# Mutating a minibinder against a bacterial repeat protein

The target, a tetratricopeptide repeat protein from Bacilli (possibly one domain of it): MFKGLFKKRNSHVPKKEENQTPETKPARDPEELKQELHHLQQQLRQAEDGDKITILNNLGQIYQELGDADQAIQYFEKSLAEKEQFGSAYNGLLFLYDRKRQEAARAKNDDEIQKWVSKMDRLVDMSKRVMRSSLS

The starting 89-residue minibinder: QPRRYFSPEQMREMFNFFELIFRIFARANDDEDDDAAFEQIMERELDEFFEFFLDIDESDFEDFLDDDERRMFRRIKREIRRLRRRRRR

Computed backbone of the complex, before any changes:
């Protein structure tokens, strides 16, 4: 059991900011978020491959701040489809999939529990591939 | 061009991902209402991550982490080694 290390880290550093959860920050004005969303969508249509990943990650974060978990998941998943690399998409998806699994568990919806557990399992498997391809 | 090492930014993001996995696992271990199938999947995945995490050379992290983070990384490795010795049995 590895519980002690997380408790120490939690008391020294706000873990939610490190784990890219925008709900630990002061909420931004929804109208400002929607304006930024519009600009990012325009940029996405014109983006080259390298810039595209950053824009998709930012879109995912904006939708997460707006409370639209389904859209946030879609944009983070698009980001990983462009390139499997560690970053806000990996961390965002792991957090959101776990939230969805917890919601399904509270609703006692076994099919939804299995859906989100499977997505978490695939995400972890993908991270192992990324680690292997990145090691010298 | 693709080497088998992470850039400084990728190393930090990988560490953040591991920390999030550990937080999820620790919460599940403390919450007795969590699904047993989920705990088994996370335990299996953690064992594979532990094997990989132990293989990472500490020198690959030193320049990317502050002193507190480096101490935490070394502590995590020690606890993983203890846990793996117990769980192999």
């Amino acid at each position: 059991m590895f519980k002690g290390l997380f408790k120490k880290r939690n008391s020294h550093v706000p873990k939610k900011e490190e784990n890219q959860t925008p709900e630990t920050k002061p909420a931004r004005d929804p109208e400002e978020l929607k304006q930024e969303l519009h600009h990012l969508q325009q940029q996405l249509r014109q983006a080259e491959d390298g810039d595209k990943i950053t824009i998709l990650n930012n879109l995912g974060q904006i939708y997460q701040e707006l409370g639209d978990a389904d859209q946030a998941i879609q944009y983070f998943e698009k980001s990983l489809a462009e390139k499997e690399q560690f970053g806000s998409a990996y961390n965002g998806l792991l957090f959101l999939y776990d939230r969805k699994r917890q919601e399904a568990a509270r609703a006692k919806n076994d099919d939804e529990i299995q859906k989100w557990v499977s997505k978490m399992d695939r995400l972890v498997d993908m991270s192992k591939r990324v680690m292997r391809s990145s090691l010298s | 061009q693709p080497r088998r090492y992470f850039s400084p930014e990728q190393m930090r993001e990988m560490f953040n991902f591991f920390e999030l996995i550990f937080r999820i696992f620790a919460r599940a271990n403390d919450d007795e209402d969590d699904d047993a199938a989920f705990e088994q999947i996370m335990e299996r995945e953690l064992d594979e991550f532990f094997e990989f995490f132990l293989d990472i050379d500490e020198s690959d992290f030193e320049d990317f982490l502050d002193d507190d983070e480096r101490r935490m990384f070394r502590r995590i490795k020690r606890e993983i080694r203890r846990l793996r010795r117990r769980r192999r049995r």

The site was mostly helical, with a hydrophobic stretch including Phe86, Leu94, Val124 and Met131, and charged residues such as Asp98, Arg101, Asp121 and Lys128. Residues numbered 85 and above are the target's; lower numbers are the binder's unless labelled otherwise.

All structures and binding outcomes here were computed, and none was tested experimentally. Each design was built on the best so far, called the reference.

## Design 1

Against the starting reference, p.Phe6Met + p.Glu13Asn + p.Phe49Val + p.Phe52Asp likely lost on binding. No reliable pose emerged. Loop residue Phe6 and helix 1's Glu13 had touched Phe86, while Phe49 and Phe52 in helix 2 had covered Met131. Aspartate plausibly suited that greasy surface poorly, but no mutation was isolated.

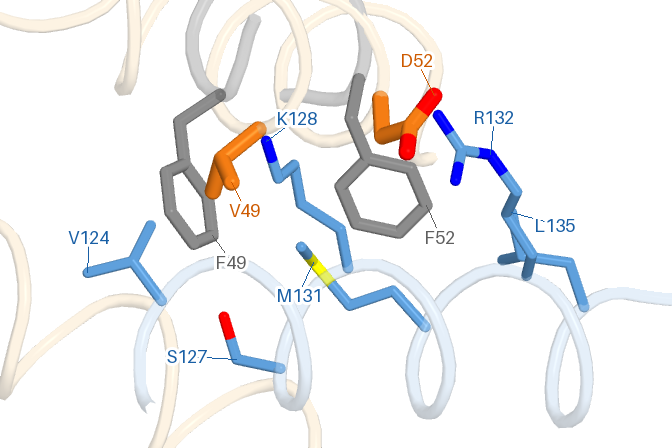
The p.Phe52Asp and p.Phe49Val changes overlaid on the reference pose near Lys128, Met131 and Leu135, with old side chains gray, new ones orange and target residues blue. The close-ups each come from a single predicted structure, whose polar contacts are dashed; the text goes by what most predictions agree on, which may be fewer bonds.

## Design 2

The p.Glu45Leu + p.Phe49Tyr + p.Glu69Gly + p.Glu79Asp variant was predicted to bind about as well as the reference. In helix 2, Leu45 packed on Asp121 and Val124, shedding both a Lys128 salt bridge and an awkward proximity to Asp121 and Asp125. Tyr49 traded Met131 packing for a hydrogen bond to Ser127. Gains and losses may have cancelled; both helix 4 positions stayed off the interface.

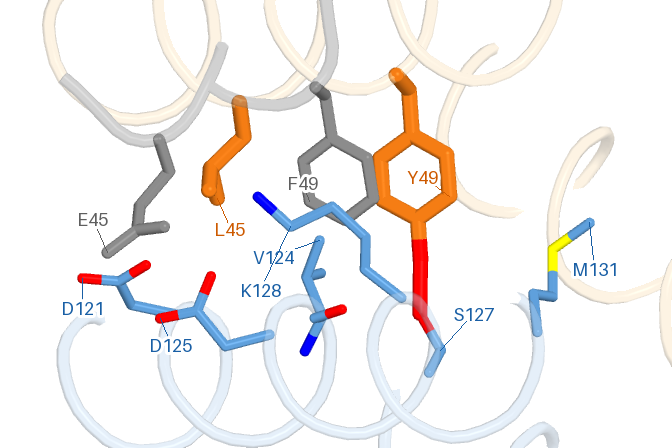
Mutations p.Phe49Tyr and p.Glu45Leu near Asp121, Val124, Ser127 and Lys128.

## Design 3

Introducing p.Arg4Val + p.Ile24Gln weakened predicted affinity. Arg4, in the opening loop, had lain against Ser134 and Leu135, with a backbone hydrogen bond to the latter. Ile24 in helix 1 had packed on Leu94 and Asp98. Without a dependable pose, the cause remained unclear.

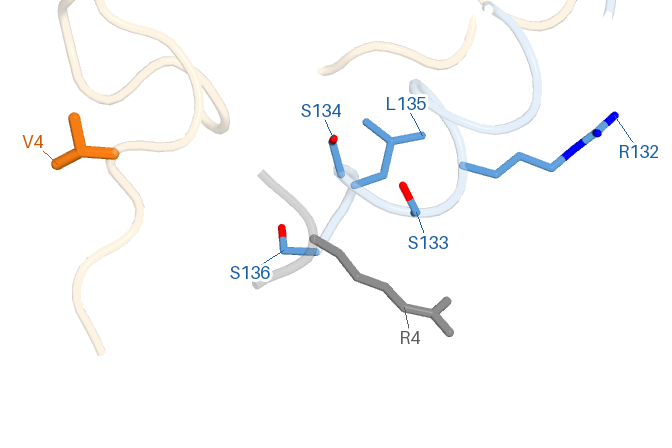
The p.Arg4Val change overlaid on the reference pose near Ser134 and Leu135.

## Design 4

With p.Tyr5Asn + p.Gln40Arg, the complex was expected to form about as readily. Loop residue Tyr5 had only grazed Ser134, and the smaller asparagine settled against it. Position 40 in helix 2 made no lasting target contact with either side chain.

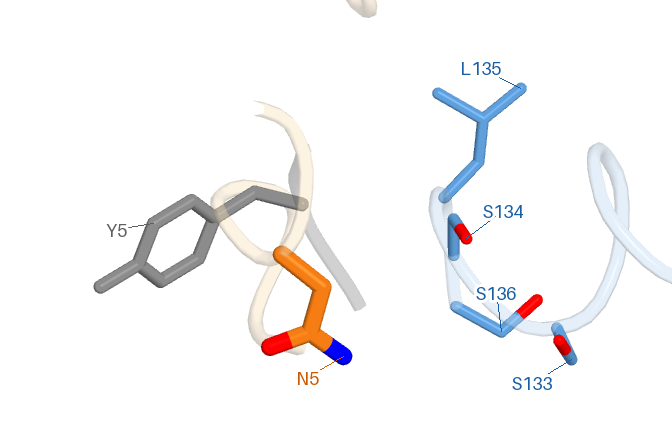
Mutation p.Tyr5Asn beside Ser134 and Leu135.

## Design 5

Owing to p.Ile21Leu + p.Gln40Arg + p.Phe52Tyr + p.Met72Lys, the modelled complex strengthened, and this became the reference. The pose shifted: Leu21 in helix 1 kept Leu94 and also reached Val124, while Tyr52 retained the packing on Met131 and Leu135. Lys72 in helix 4 lost methionine's contact with target Leu5, and Arg40 stayed uninvolved. Leucine's different branching may have fitted the hydrophobic surface better, though it was never tested alone.

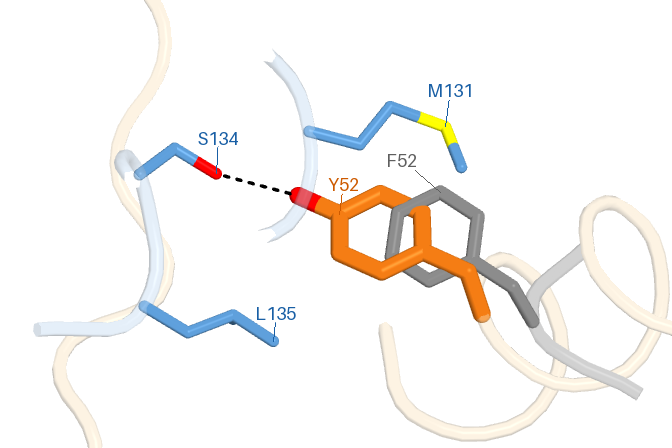
Mutation p.Phe52Tyr near Met131 and Leu135, with the old binder overlaid on the new pose.

## Design 6

Against the new reference, p.Glu13Leu + p.Ile24Glu + p.Phe25Leu + p.Glu43Gln likely lost heavily on binding. No trustworthy pose was found. Glu13 had hydrogen-bonded to Asn91, which a leucine side chain cannot do. Ile24 had packed on Leu94, Asp98 and Met120, so glutamate there risked repelling Asp98. Phe25 (helix 1) and Glu43 (helix 2) had lacked steady target contacts.

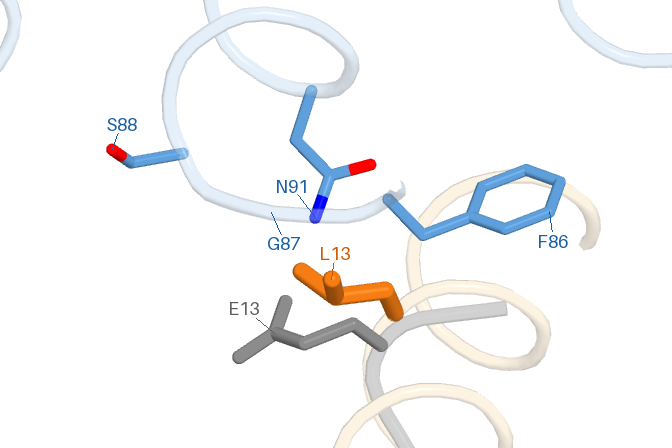
The p.Glu13Leu change overlaid on the reference pose near Phe86, Gly87 and Asn91.

## Design 7

The p.Glu48Arg + p.Arg82Phe + p.Leu83Ala variant was judged equivalent in predicted binding. Reversing the charge at position 48 in helix 2 removed salt bridges to Lys128 and Arg132, suggesting these were dispensable or compensated. In helix 4, Phe82 stayed clear while Ala83 met target Phe6.

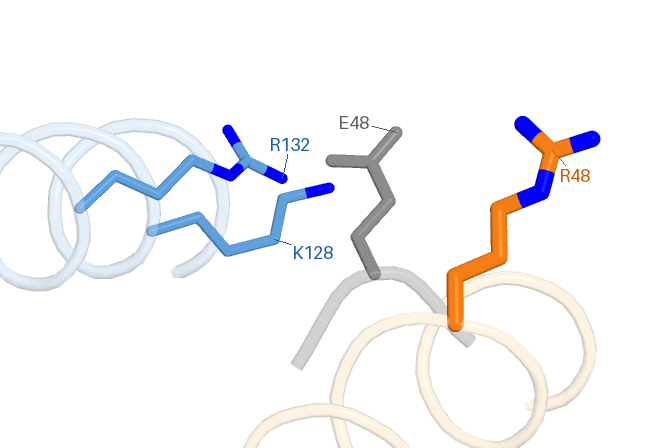
Mutation p.Glu48Arg near Lys128 and Arg132.

## Design 8

The helix 1 mutations p.Met14Phe + p.Phe22Ile + p.Arg23Glu left computed affinity essentially as it was. Phe14 covered Phe86 and Met131 just as methionine had, so either hydrophobic shape seemed acceptable. Glu23 picked up target Phe2, and position 22 remained outside the interface.

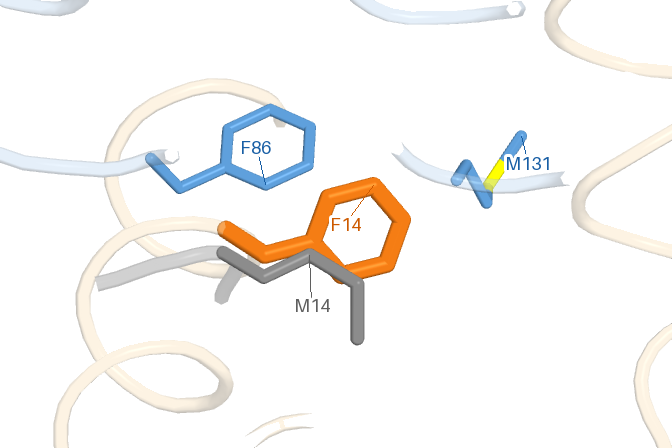
Mutation p.Met14Phe beside Phe86 and Met131.

## Design 9

With p.Asp30Asn + p.Glu43Asp, the complex was predicted to form about as readily. Neither position, in helices 1 and 2 respectively, held the target before or after. As the pose moved, Asp35 gained a salt bridge to Arg101 and Arg44 lost one to Asp121.

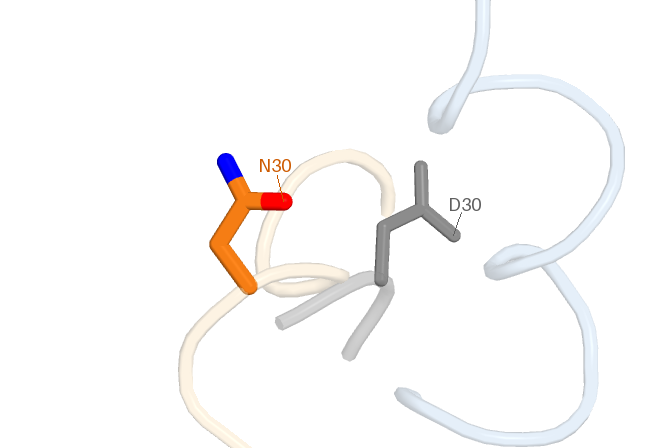
Mutation p.Asp30Asn, with the old binder overlaid on the new pose and no target residue close enough to draw.

## Design 10

Owing to p.Arg27Leu + p.Glu48Arg + p.Arg75Leu, the modelled complex weakened. Leu27 in helix 1 could not keep arginine's salt bridge to Asp98, Arg48 again gave up glutamate's bridges, and Arg44 parted from Asp121. Position 75 in helix 4 had no steady target contact. Since design 7 had tolerated Arg48, losing Arg27 was the likelier cause.

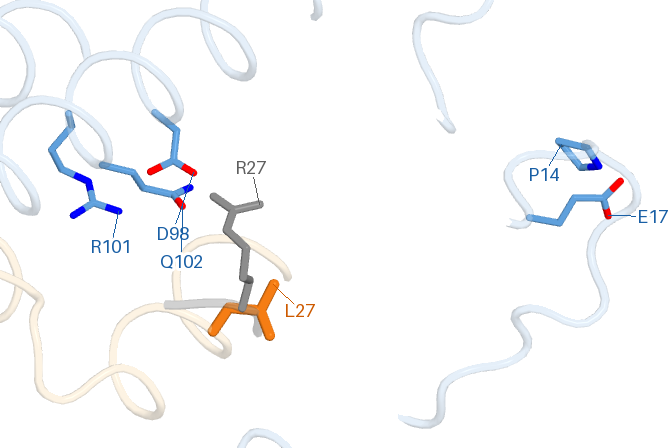
Mutation p.Arg27Leu near Asp98, Arg101 and Gln102.

## Design 11

Against the reference, p.Arg4Trp + p.Glu13Asp + p.Phe22Ala + p.Arg82Pro likely tied on binding. Where Arg4 had by now only brushed the target, tryptophan spread over Met131, Ser134, Leu135 and target Phe6. The shorter Asp13 kept Phe86 and Gly87 but lost the Asn91 hydrogen bond, perhaps offsetting that gain. Positions 22 and 82 stayed uninvolved.

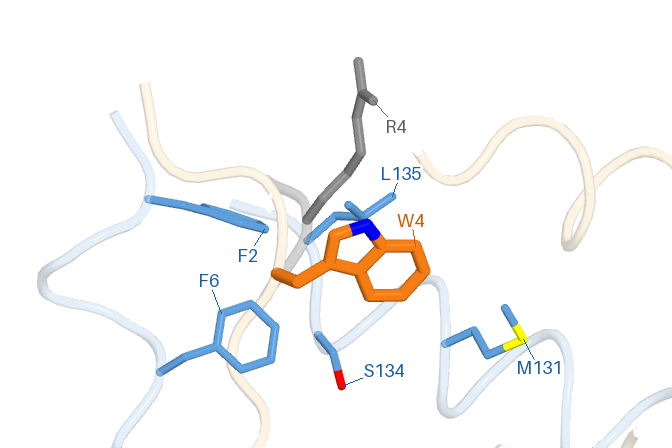
Mutation p.Arg4Trp near Met131, Ser134 and Leu135, with the old binder overlaid on the new pose.

## Design 12

The p.Phe6Pro + p.Arg27Tyr + p.Arg44Met + p.Leu83Gln variant was predicted to bind far worse. It yielded no credible pose. The mutations removed the ring that had packed on Phe86 and Ser134, along with the charges pairing Arg27 with Asp98 and helix 2's Arg44 with Asp121. Any of these could have mattered; Leu83 had made no steady target contact.

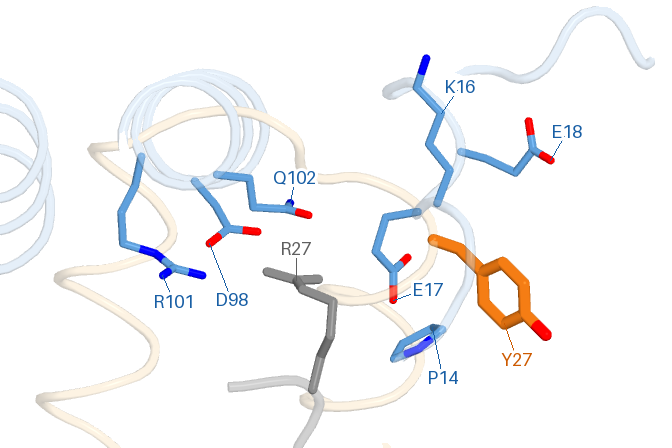
The p.Arg27Tyr change overlaid on the reference pose near Asp98, Arg101 and Gln102.

## Design 13

Introducing p.Phe17Asn + p.Arg27Ser lowered predicted affinity. Phe17 in helix 1 had nestled among Phe86, Tyr90, Asn91, Leu94, Leu123 and Ser127; asparagine kept only Phe86 and Tyr90. Ser27 lost the Asp98 salt bridge, and the Glu13–Asn91 and Arg44–Asp121 pairs also broke. The two mutations' effects could not be separated.

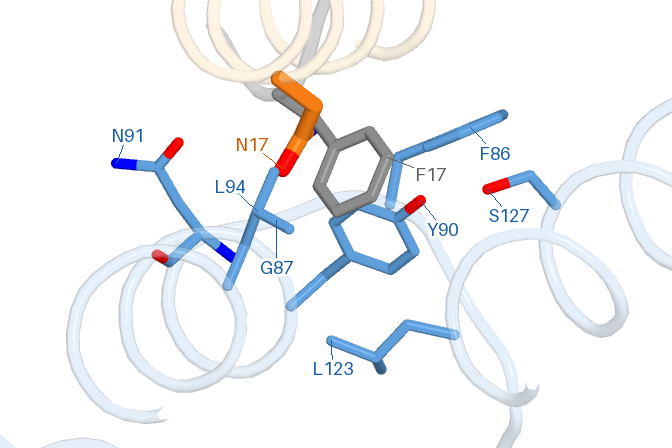
Mutation p.Phe17Asn among Phe86, Tyr90, Asn91 and Leu94.

## Design 14

With p.Arg4Val + p.Ile41Leu, the complex was expected to form more readily, making this the reference. Val4 only skimmed Ser133 and Ser134, while Leu41 in helix 2 added Met120 to isoleucine's Asp121 contact. In the shifted pose, Phe18 reached Phe86 and Ser127, and Asp35 paired with Arg101, although Glu48 let go of Lys128. Fuller hydrophobic packing plausibly helped.

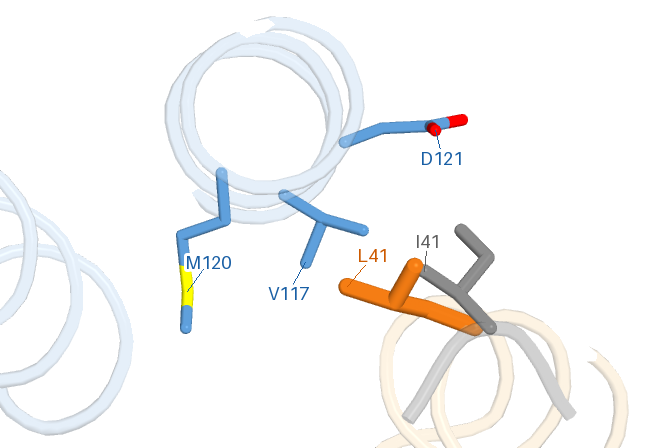
Mutation p.Ile41Leu near Val117, Met120 and Asp121.

## Design 15

Owing to p.Tyr5Asn + p.Phe15Ile + p.Phe49Val, the modelled complex strengthened, and all three were carried into a new reference. Val49 packed on Val124 and Lys128, where phenylalanine had touched Lys128 and Met131. Asn5 lightly met Ser134 and Ser136, and position 15 in helix 1 stayed off the target. Phe6 gained Met131 and Leu20 regained Phe95, so the smaller side chains may have let the binder seat better. Val49 had also appeared in design 1, underlining the importance of context.

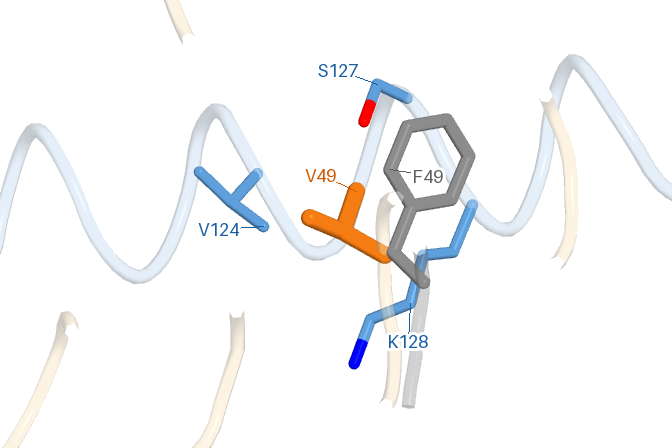
Mutation p.Phe49Val near Val124, Ser127 and Lys128, with the old binder overlaid on the new pose.

## Design 16

Against that reference, p.Glu32Asn + p.Ala37Asn + p.Tyr52Phe likely lost on binding. Phe52 still packed on Lys128, Met131 and Arg132, but lacked the hydroxyl to hydrogen-bond with Arg132. In helix 2, polar Asn37 lost alanine's contact with Val117, and the Arg44–Asp121 bridge disappeared. Loop position 32 made no steady target contact, making the other two mutations likelier causes.

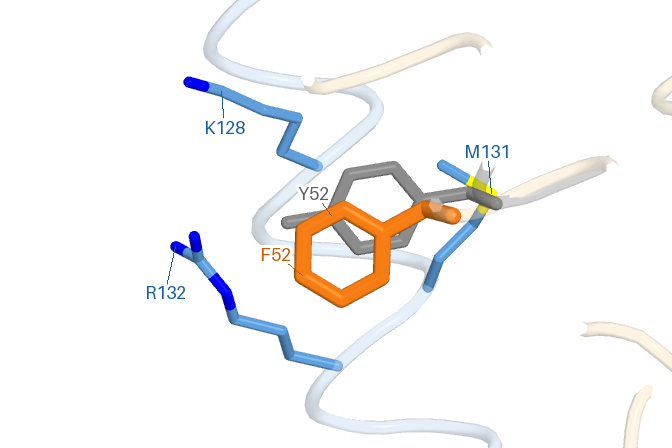
Mutation p.Tyr52Phe beside Lys128, Met131 and Arg132.

## Design 17

The p.Phe17Ser + p.Ile24Gln variant was judged about equal in predicted binding. Ser17 gave up much of the ring's packing but kept Phe86 and Tyr90 and hydrogen-bonded to Asn91. Gln24 stayed against Asp98 and hydrogen-bonded to Leu94's backbone. These bonds may have compensated, although others, from Gln10 to Gln85 and Glu13 to Asn91, vanished. The tie also suggested that design 13 had suffered more from losing Arg27 than Phe17.

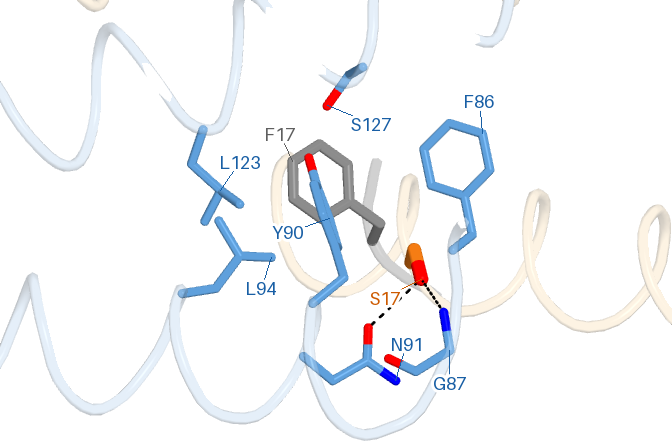
Mutation p.Phe17Ser among Phe86, Tyr90, Asn91 and Leu94.

## What the target wants

Design 15 was the overall best, with a confidently modelled interface and far better predicted binding than the start. It combined the mutations from designs 5, 14 and 15.

Its sequence: QPRVNFSPEQMREMINFFELLFRIFARANDDEDDDAAFERLMERELDEVFEYFLDIDESDFEDFLDDDERRKFRRIKREIRRLRRRRRR

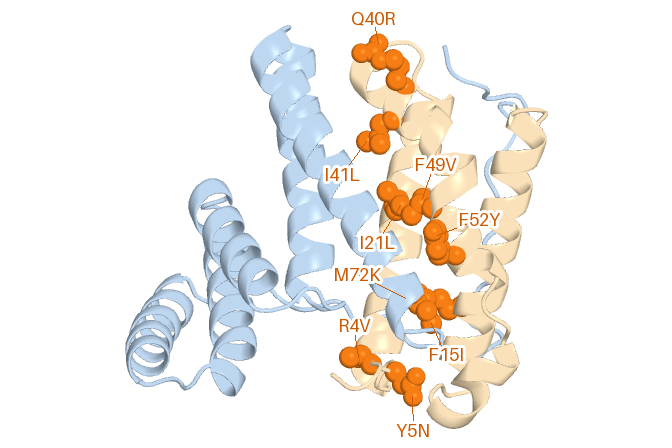
The final complex, with the target pale blue, the binder pale orange and side chains differing from the start as orange spheres.

The predictions favored hydrophobic coverage of Phe86 and Met131 by Phe6, Met14 and Phe18, and of Leu94 by Leu20 and Leu21. Along helix 2, they favored small Ala37 and bulky Phe38 at Val117, Leu41 at Met120, compact Val49 at Val124, and Tyr52, which both packed and hydrogen-bonded at Arg132. These preferences were inferred from contacts and combined mutations.

Among charged residues, Arg27 opposite Asp98 had the best support: every design replacing it fared worse, though it never changed alone. Asp34 and Asp35 complemented Arg101, and Arg44 paired with Asp121. Glu48 appeared more negotiable, as did Phe17 and Ile24, despite their packing.

The predictions argued against removing the charge at 27 and, more tentatively, against acids at 24 or 52, asparagine at 37, and replacing Phe6.